Interviewer: The target is a HAD family phosphatase from Azohydromonas.

Its sequence: MRLIWDLGAVLLRWRPALLLRQVLPRHVTDEASATAWRRRFFVEGGEWGAFDRGDLDEPALAHRIARRTGLSEAEVQAVIVAVYEELQPLPESVALLQRFQKQGLRQHYFSNMPASYADHIERHHAFLQHFDGGLFSGRVKRMKPERGFYELAHERFGLEGQSVVFIDDHPENVQAARAFGWEAVLFRDAPQVAGELKALGLPA

The starting minibinder: DERDEELTDDERRERRRERRRVAIEAFPILLERLIALIERAAEEGTPDGELAPIASPYLDGFAKLIAAIRA

Backbone model:
């Protein structure tokens, strides 16, 4: 039995609408505009996904988002830098991870994360040491929900012959995991996930 | 970008100037946010010796801006 964790919005804080409101208050003035700007800035299938995948560096990312959105490159760069502070451990999720580690459960992280943020997370967030290895999309140029990224995890984590339970907050990533042959749980909060993992026979 | 390896000297110089300009313009935006975080921490009674951890996540970002300015 192996437990595999997403990071963003699961073990690391990720509040993109609030982040944009805090960094760009002249553009993002209320909750409605924050919601709209989150979708506009982090457009599905756009530049941030390529950044996650390792296909863009930060200068190219800043340039492309600025040209598409009308923000200045400086404004976009400020958001890129602010993400380093945004990605803080979520205490309830980390406590659950630690509880399973103490019970001898083998656990991995499996994250859509640009290489630069991965480097930062490794330097600054000690909870990462509770894992038995993991994958960051930006280091391998594969990302969720691409089947090839789940195949790479299967190989790298030694998952042959293992029952796998995957935790992610994105329905499309969960669906791809199930199609690959993993059990998967859609994350909403740590108590909800703990209950669903117990129902799947894990020692929650 | 694969095109970075095929750029002329003039194109490389222009890209460096643009990254430098972007870094100079981004600095005050980030500084205002950092100041706001520190002021909120002070309002909440955070001891002065604990303010460095509030700034620490920004240090990687500021270092990248400084590197772009120096280039």

Designer: All structures and binding outcomes here are computed predictions, and none has been checked by experiment.

Interviewer: What happens with I29E in the binder?

Designer: It is predicted to bind more weakly. On helix 2, I29 rests against the target's E75 and A78, whereas the mutant has no reliable modelled pose. Glutamate probably gives up that nonpolar contact and brings a negative charge near E75.

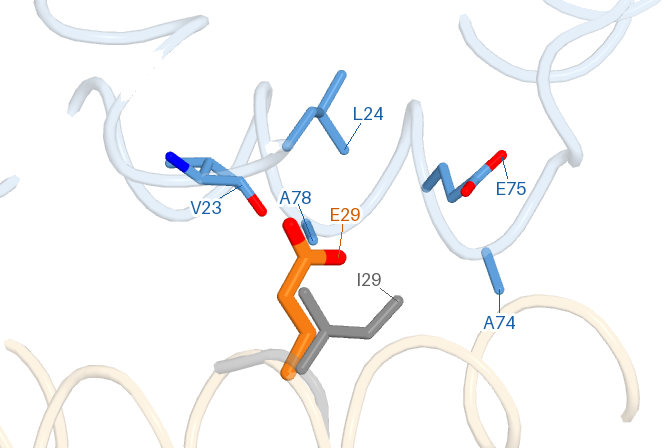
I29E beside target E75 and A78, with the old side chain gray, the new one orange and target residues blue. These views use one predicted model apiece and draw its polar contacts as dashes; the text counts only contacts that most of the models share.

Interviewer: And A26F?

Designer: The predicted effect is negative. The small A26, also on helix 2, fits against target A74 and Q77. With phenylalanine the binder cannot be placed with confidence, which suggests that a rigid ring is too bulky here.

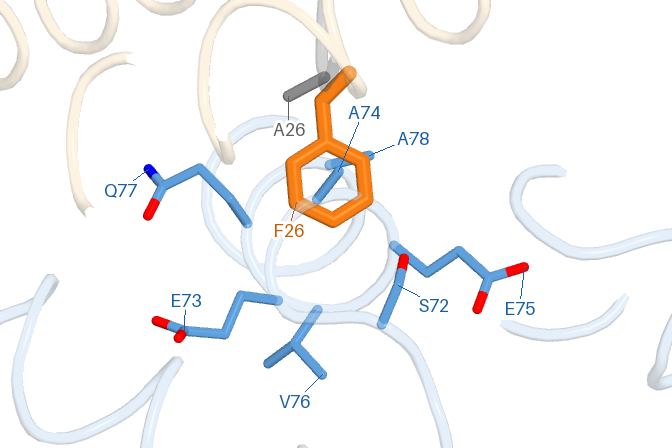
A26F with target A74, Q77 and A78.

Interviewer: What about the charge reversal R33E?

Designer: It is predicted to destabilize the complex. R33 on helix 2 lies against target Q22, hydrogen-bonds to it and forms a salt bridge with target E85. No convincing pose emerges for the mutant, plausibly because attraction to E85 becomes repulsion.

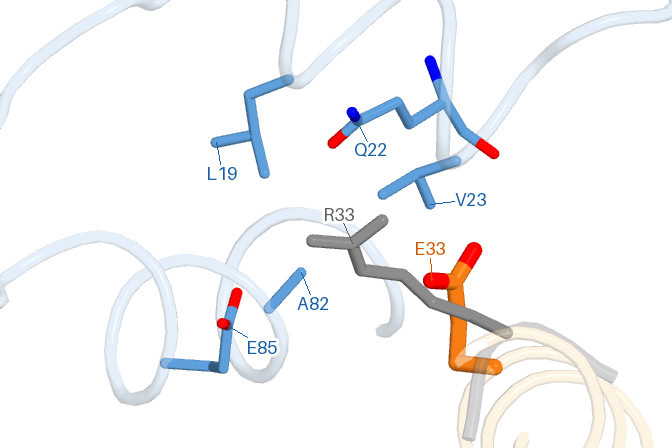
R33E with target Q22 and E85.

Interviewer: How does E6D/I29L compare?

Designer: Predicted binding is about unchanged, so the starting design remains the running best. Position 6 on helix 1 has no lasting target contact with either acid. Leucine at 29 meets target E75 and A78 as isoleucine does, so a similar hydrophobic side chain seems acceptable.

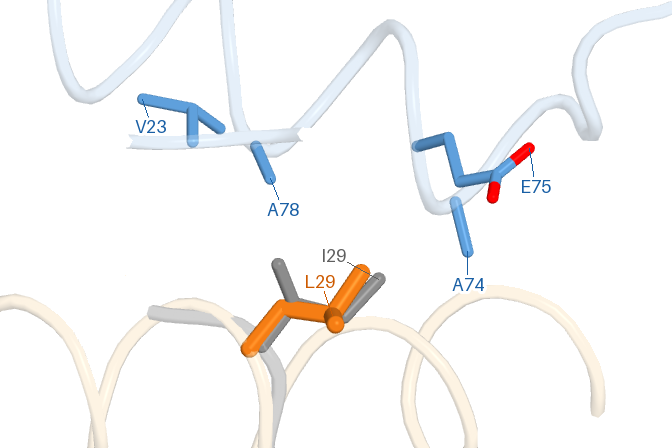
I29L with target E75 and A78.

Interviewer: What does I29V/Y58T/L65H do?

Designer: It is computed to be unfavorable. Valine shortens the side chain facing target E75 and A78. On helix 3, threonine removes the ring lying against target E85, and histidine puts a polar group where leucine meets target Q77. Lost packing may be responsible, but the mutant's pose is uncertain and no replacement can be singled out.

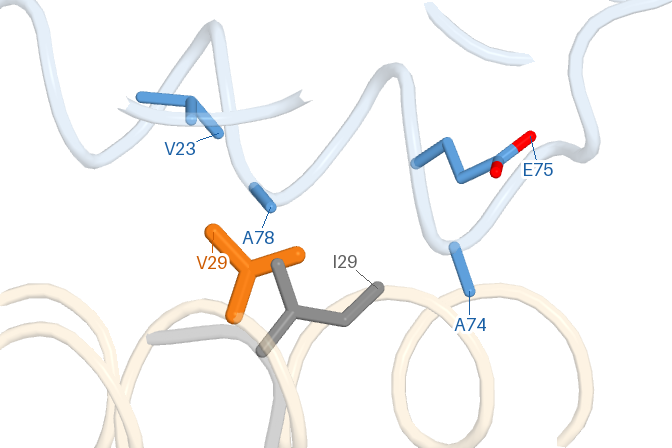
I29V with target E75 and A78.

Interviewer: And R19V/I29K?

Designer: This pair is predicted to diminish binding. R19 on helix 2 originally touches target P59, and I29 touches target E75 and A78. Lysine might seem a good partner for E75, yet no dependable pose results. It may cover A78 poorly, though losing R19 could also matter.

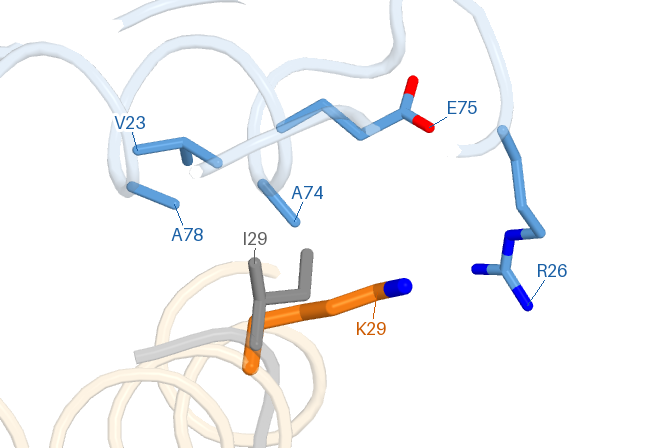
I29K with target E75 and A78.

Interviewer: What comes of I54R?

Designer: It is predicted to bind far more tightly and becomes the running best. I54 on helix 3 makes no sustained contact, but arginine reaches the target to form a salt bridge with E85 and lie against Q88. That apparently outweighs the nearby positive charge of target R13. Elsewhere, binder E25 gains a hydrogen bond to target S72 and contact with A74, while some contacts go, including binder K64's hydrogen bond to target Y84.

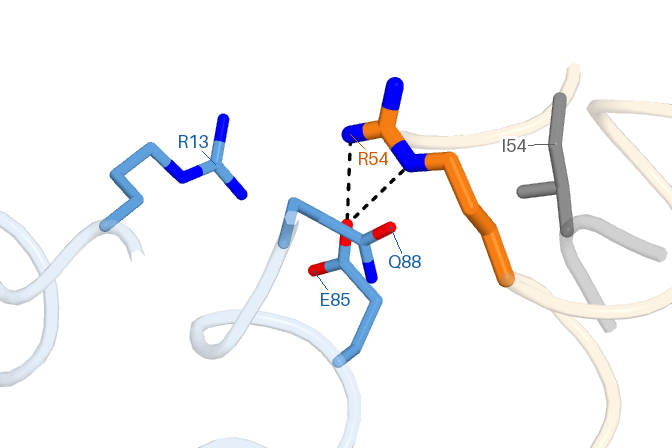
I54R with target R13, E85 and Q88.

Interviewer: With R54 in place, what does A26L do?

Designer: The predicted effect is neutral, and it is not kept. Alanine now touches only target A74, while leucine reaches Q77 and A78 too. Leucine may adapt to this space better than phenylalanine, but its extra contacts bring no clear advantage.

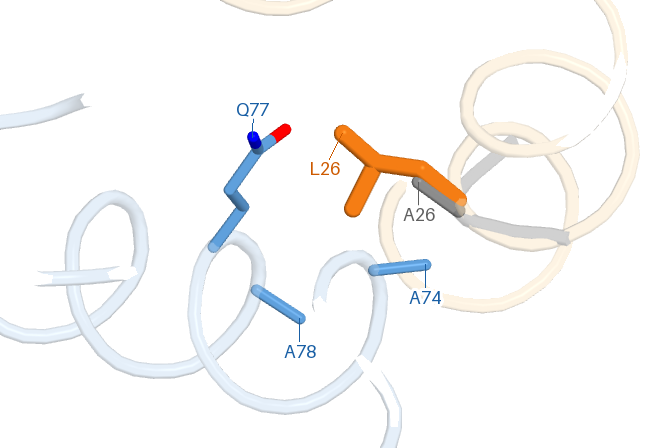
A26L with target A74, Q77 and A78.

Interviewer: How about R54M?

Designer: That is computed to be strongly unfavorable. Methionine only grazes target E85 and Q88 and cannot form arginine's salt bridge. Binder E25 also loses its hold on target S72 and A74. Length alone seems insufficient at 54, which points to the positive charge.

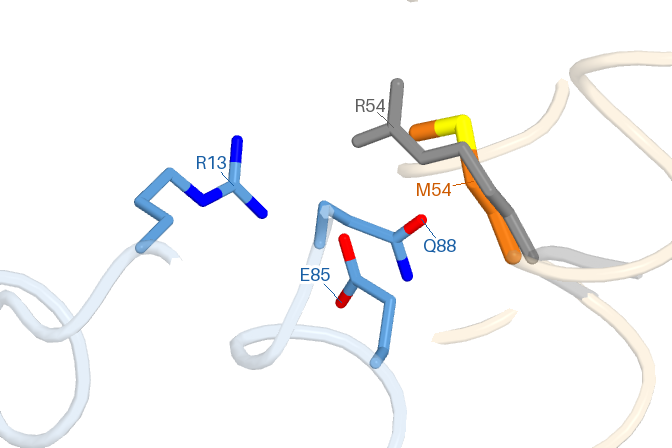
R54M with target R13, E85 and Q88.

Interviewer: And E25H?

Designer: The mutant is predicted to bind more weakly. E25 on helix 2 hydrogen-bonds to target S72 and rests on A74, despite the like charge of target E75 nearby. Histidine merely brushes A74. The lost contacts appear to be worth more than any relief from repulsion.

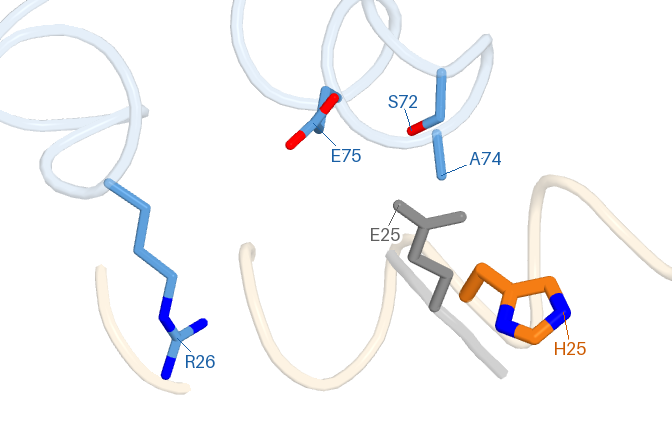
E25H with target S72, A74 and E75.

Interviewer: What is the result for A26L/P53S/F62M?

Designer: It is predicted to boost binding, and all three replacements join the running best. L26 again extends from target A74 to Q77 and A78. On helix 3, P53 hardly reaches target H124, whereas serine hydrogen-bonds to it. Position 62 has no persistent target contact either way. Since A26L alone is neutral, the new hydrogen bond is a tempting explanation, but no mutant isolates it.

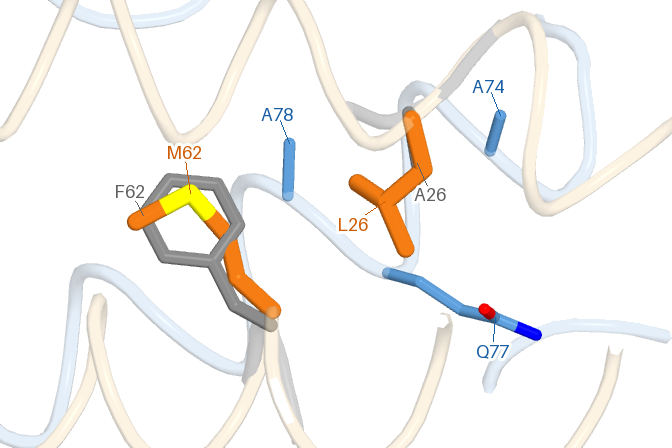
A26L and F62M, shown with target A74, Q77 and A78.

Interviewer: Where does L26I/R54D land?

Designer: It is predicted to destabilize the complex severely, and its pose is unresolved. Aspartate removes the salt bridge to target E85 and would face it with a like charge. Isoleucine branches closer to the backbone than leucine and may fit target A74, Q77 and A78 differently. Given R54M, I suspect position 54, though both could contribute.

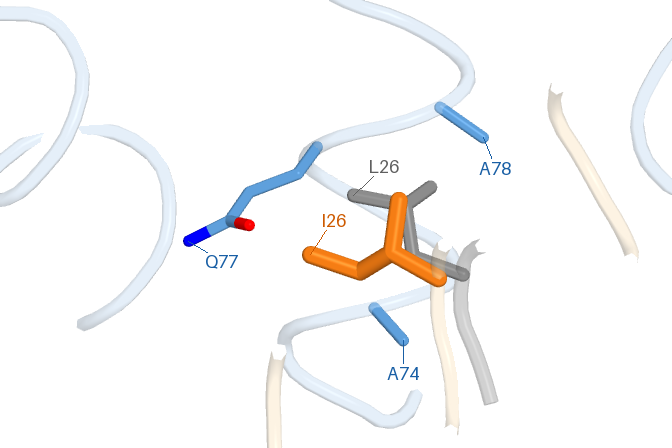
L26I with target A74, Q77 and A78.

Interviewer: What about E25S/I29F/S53N?

Designer: The predicted effect is strongly negative. These replacements alter the hydrogen-bond partners of target S72 and H124 and put a large ring where I29 meets target A78. Any of them could spoil the fit, and there is no trustworthy pose to distinguish them.

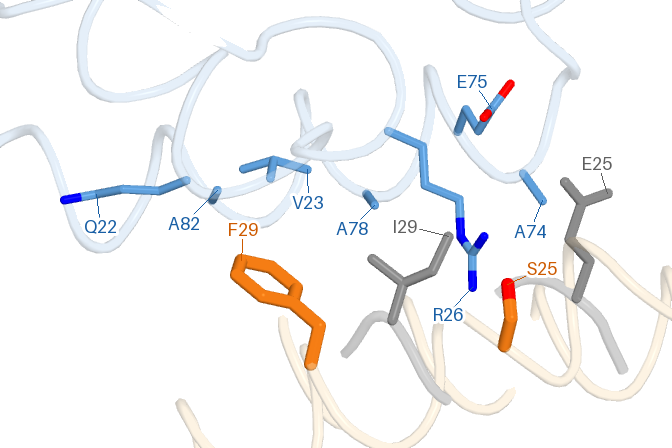
I29F and E25S with target A74, E75 and A78.

Interviewer: And L30F/R54G?

Designer: This mutant is predicted to bind far more weakly, with no well-defined placement. L30 on helix 2 nestles against target A78 and V81, where phenylalanine may be crowded. Glycine removes the side chain that reaches target E85 and Q88, and may also loosen helix 3. Their shares cannot be separated.

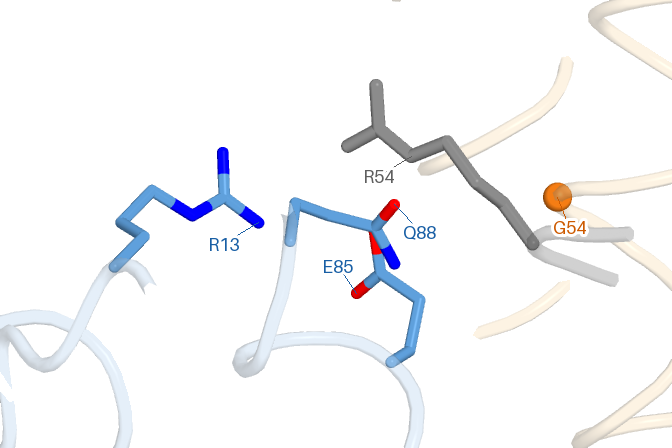
R54G with target R13, E85 and Q88.

Interviewer: How does D48P/L65A fare?

Designer: It is predicted to stabilize the complex, so both replacements are carried forward. Neither helix 3 position holds a steady target contact just before or after this change. Elsewhere, binder R33 trades its salt bridge with target E85 for packing against target Q22 and a hydrogen bond to its backbone, and binder P57 loses contact with E85. These shifts do not clearly explain the gain.

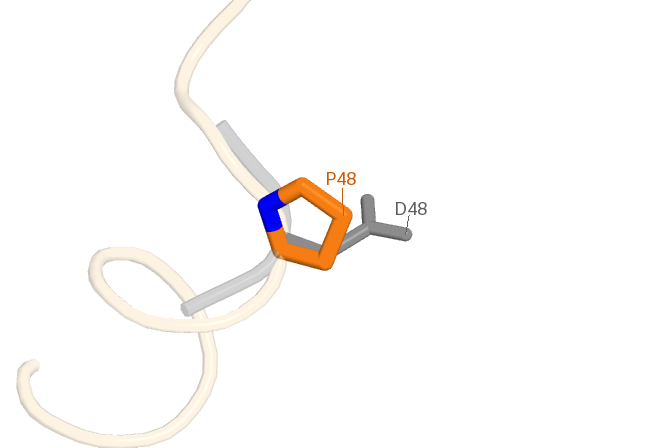
D48P, with no target residue close enough to be drawn.

Interviewer: Which design is best overall?

Designer: The one carrying A26L/D48P/P53S/I54R/F62M/L65A. It has a confidently modelled interface and is predicted to bind far more tightly than the start.

Its sequence: DERDEELTDDERRERRRERRRVAIELFPILLERLIALIERAAEEGTPPGELASRASPYLDGMAKAIAAIRA

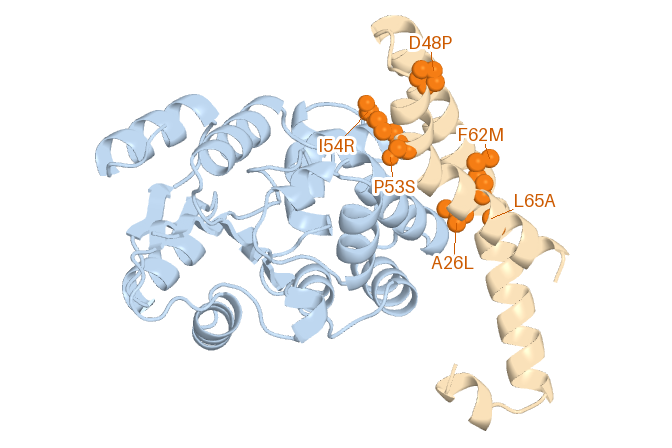
The whole final complex, with the target pale blue, the binder pale orange and side chains that differ from the start as orange spheres.

Interviewer: What does this target want from a binder?

Designer: The predictions most clearly favor arginine at binder position 54, paired with target E85 and lying against Q88. Along helix 2, they favor aliphatic side chains over target A74, A78 and V81: alanine or leucine at 26, isoleucine or leucine at 29 and, less certainly, leucine at 30. Around that patch they favor hydrogen-bonding partners, with glutamate at 25 for target S72, arginine at 33 for target Q22 and possibly serine at 53 for target H124. Binder Y58 also covers target V81, A82 and E85 in the final model, although no mutant tests it alone.

They argue against acids at 29 or 33, near the target's glutamates, against phenylalanine at 26 or histidine at 25, and above all against giving up R54.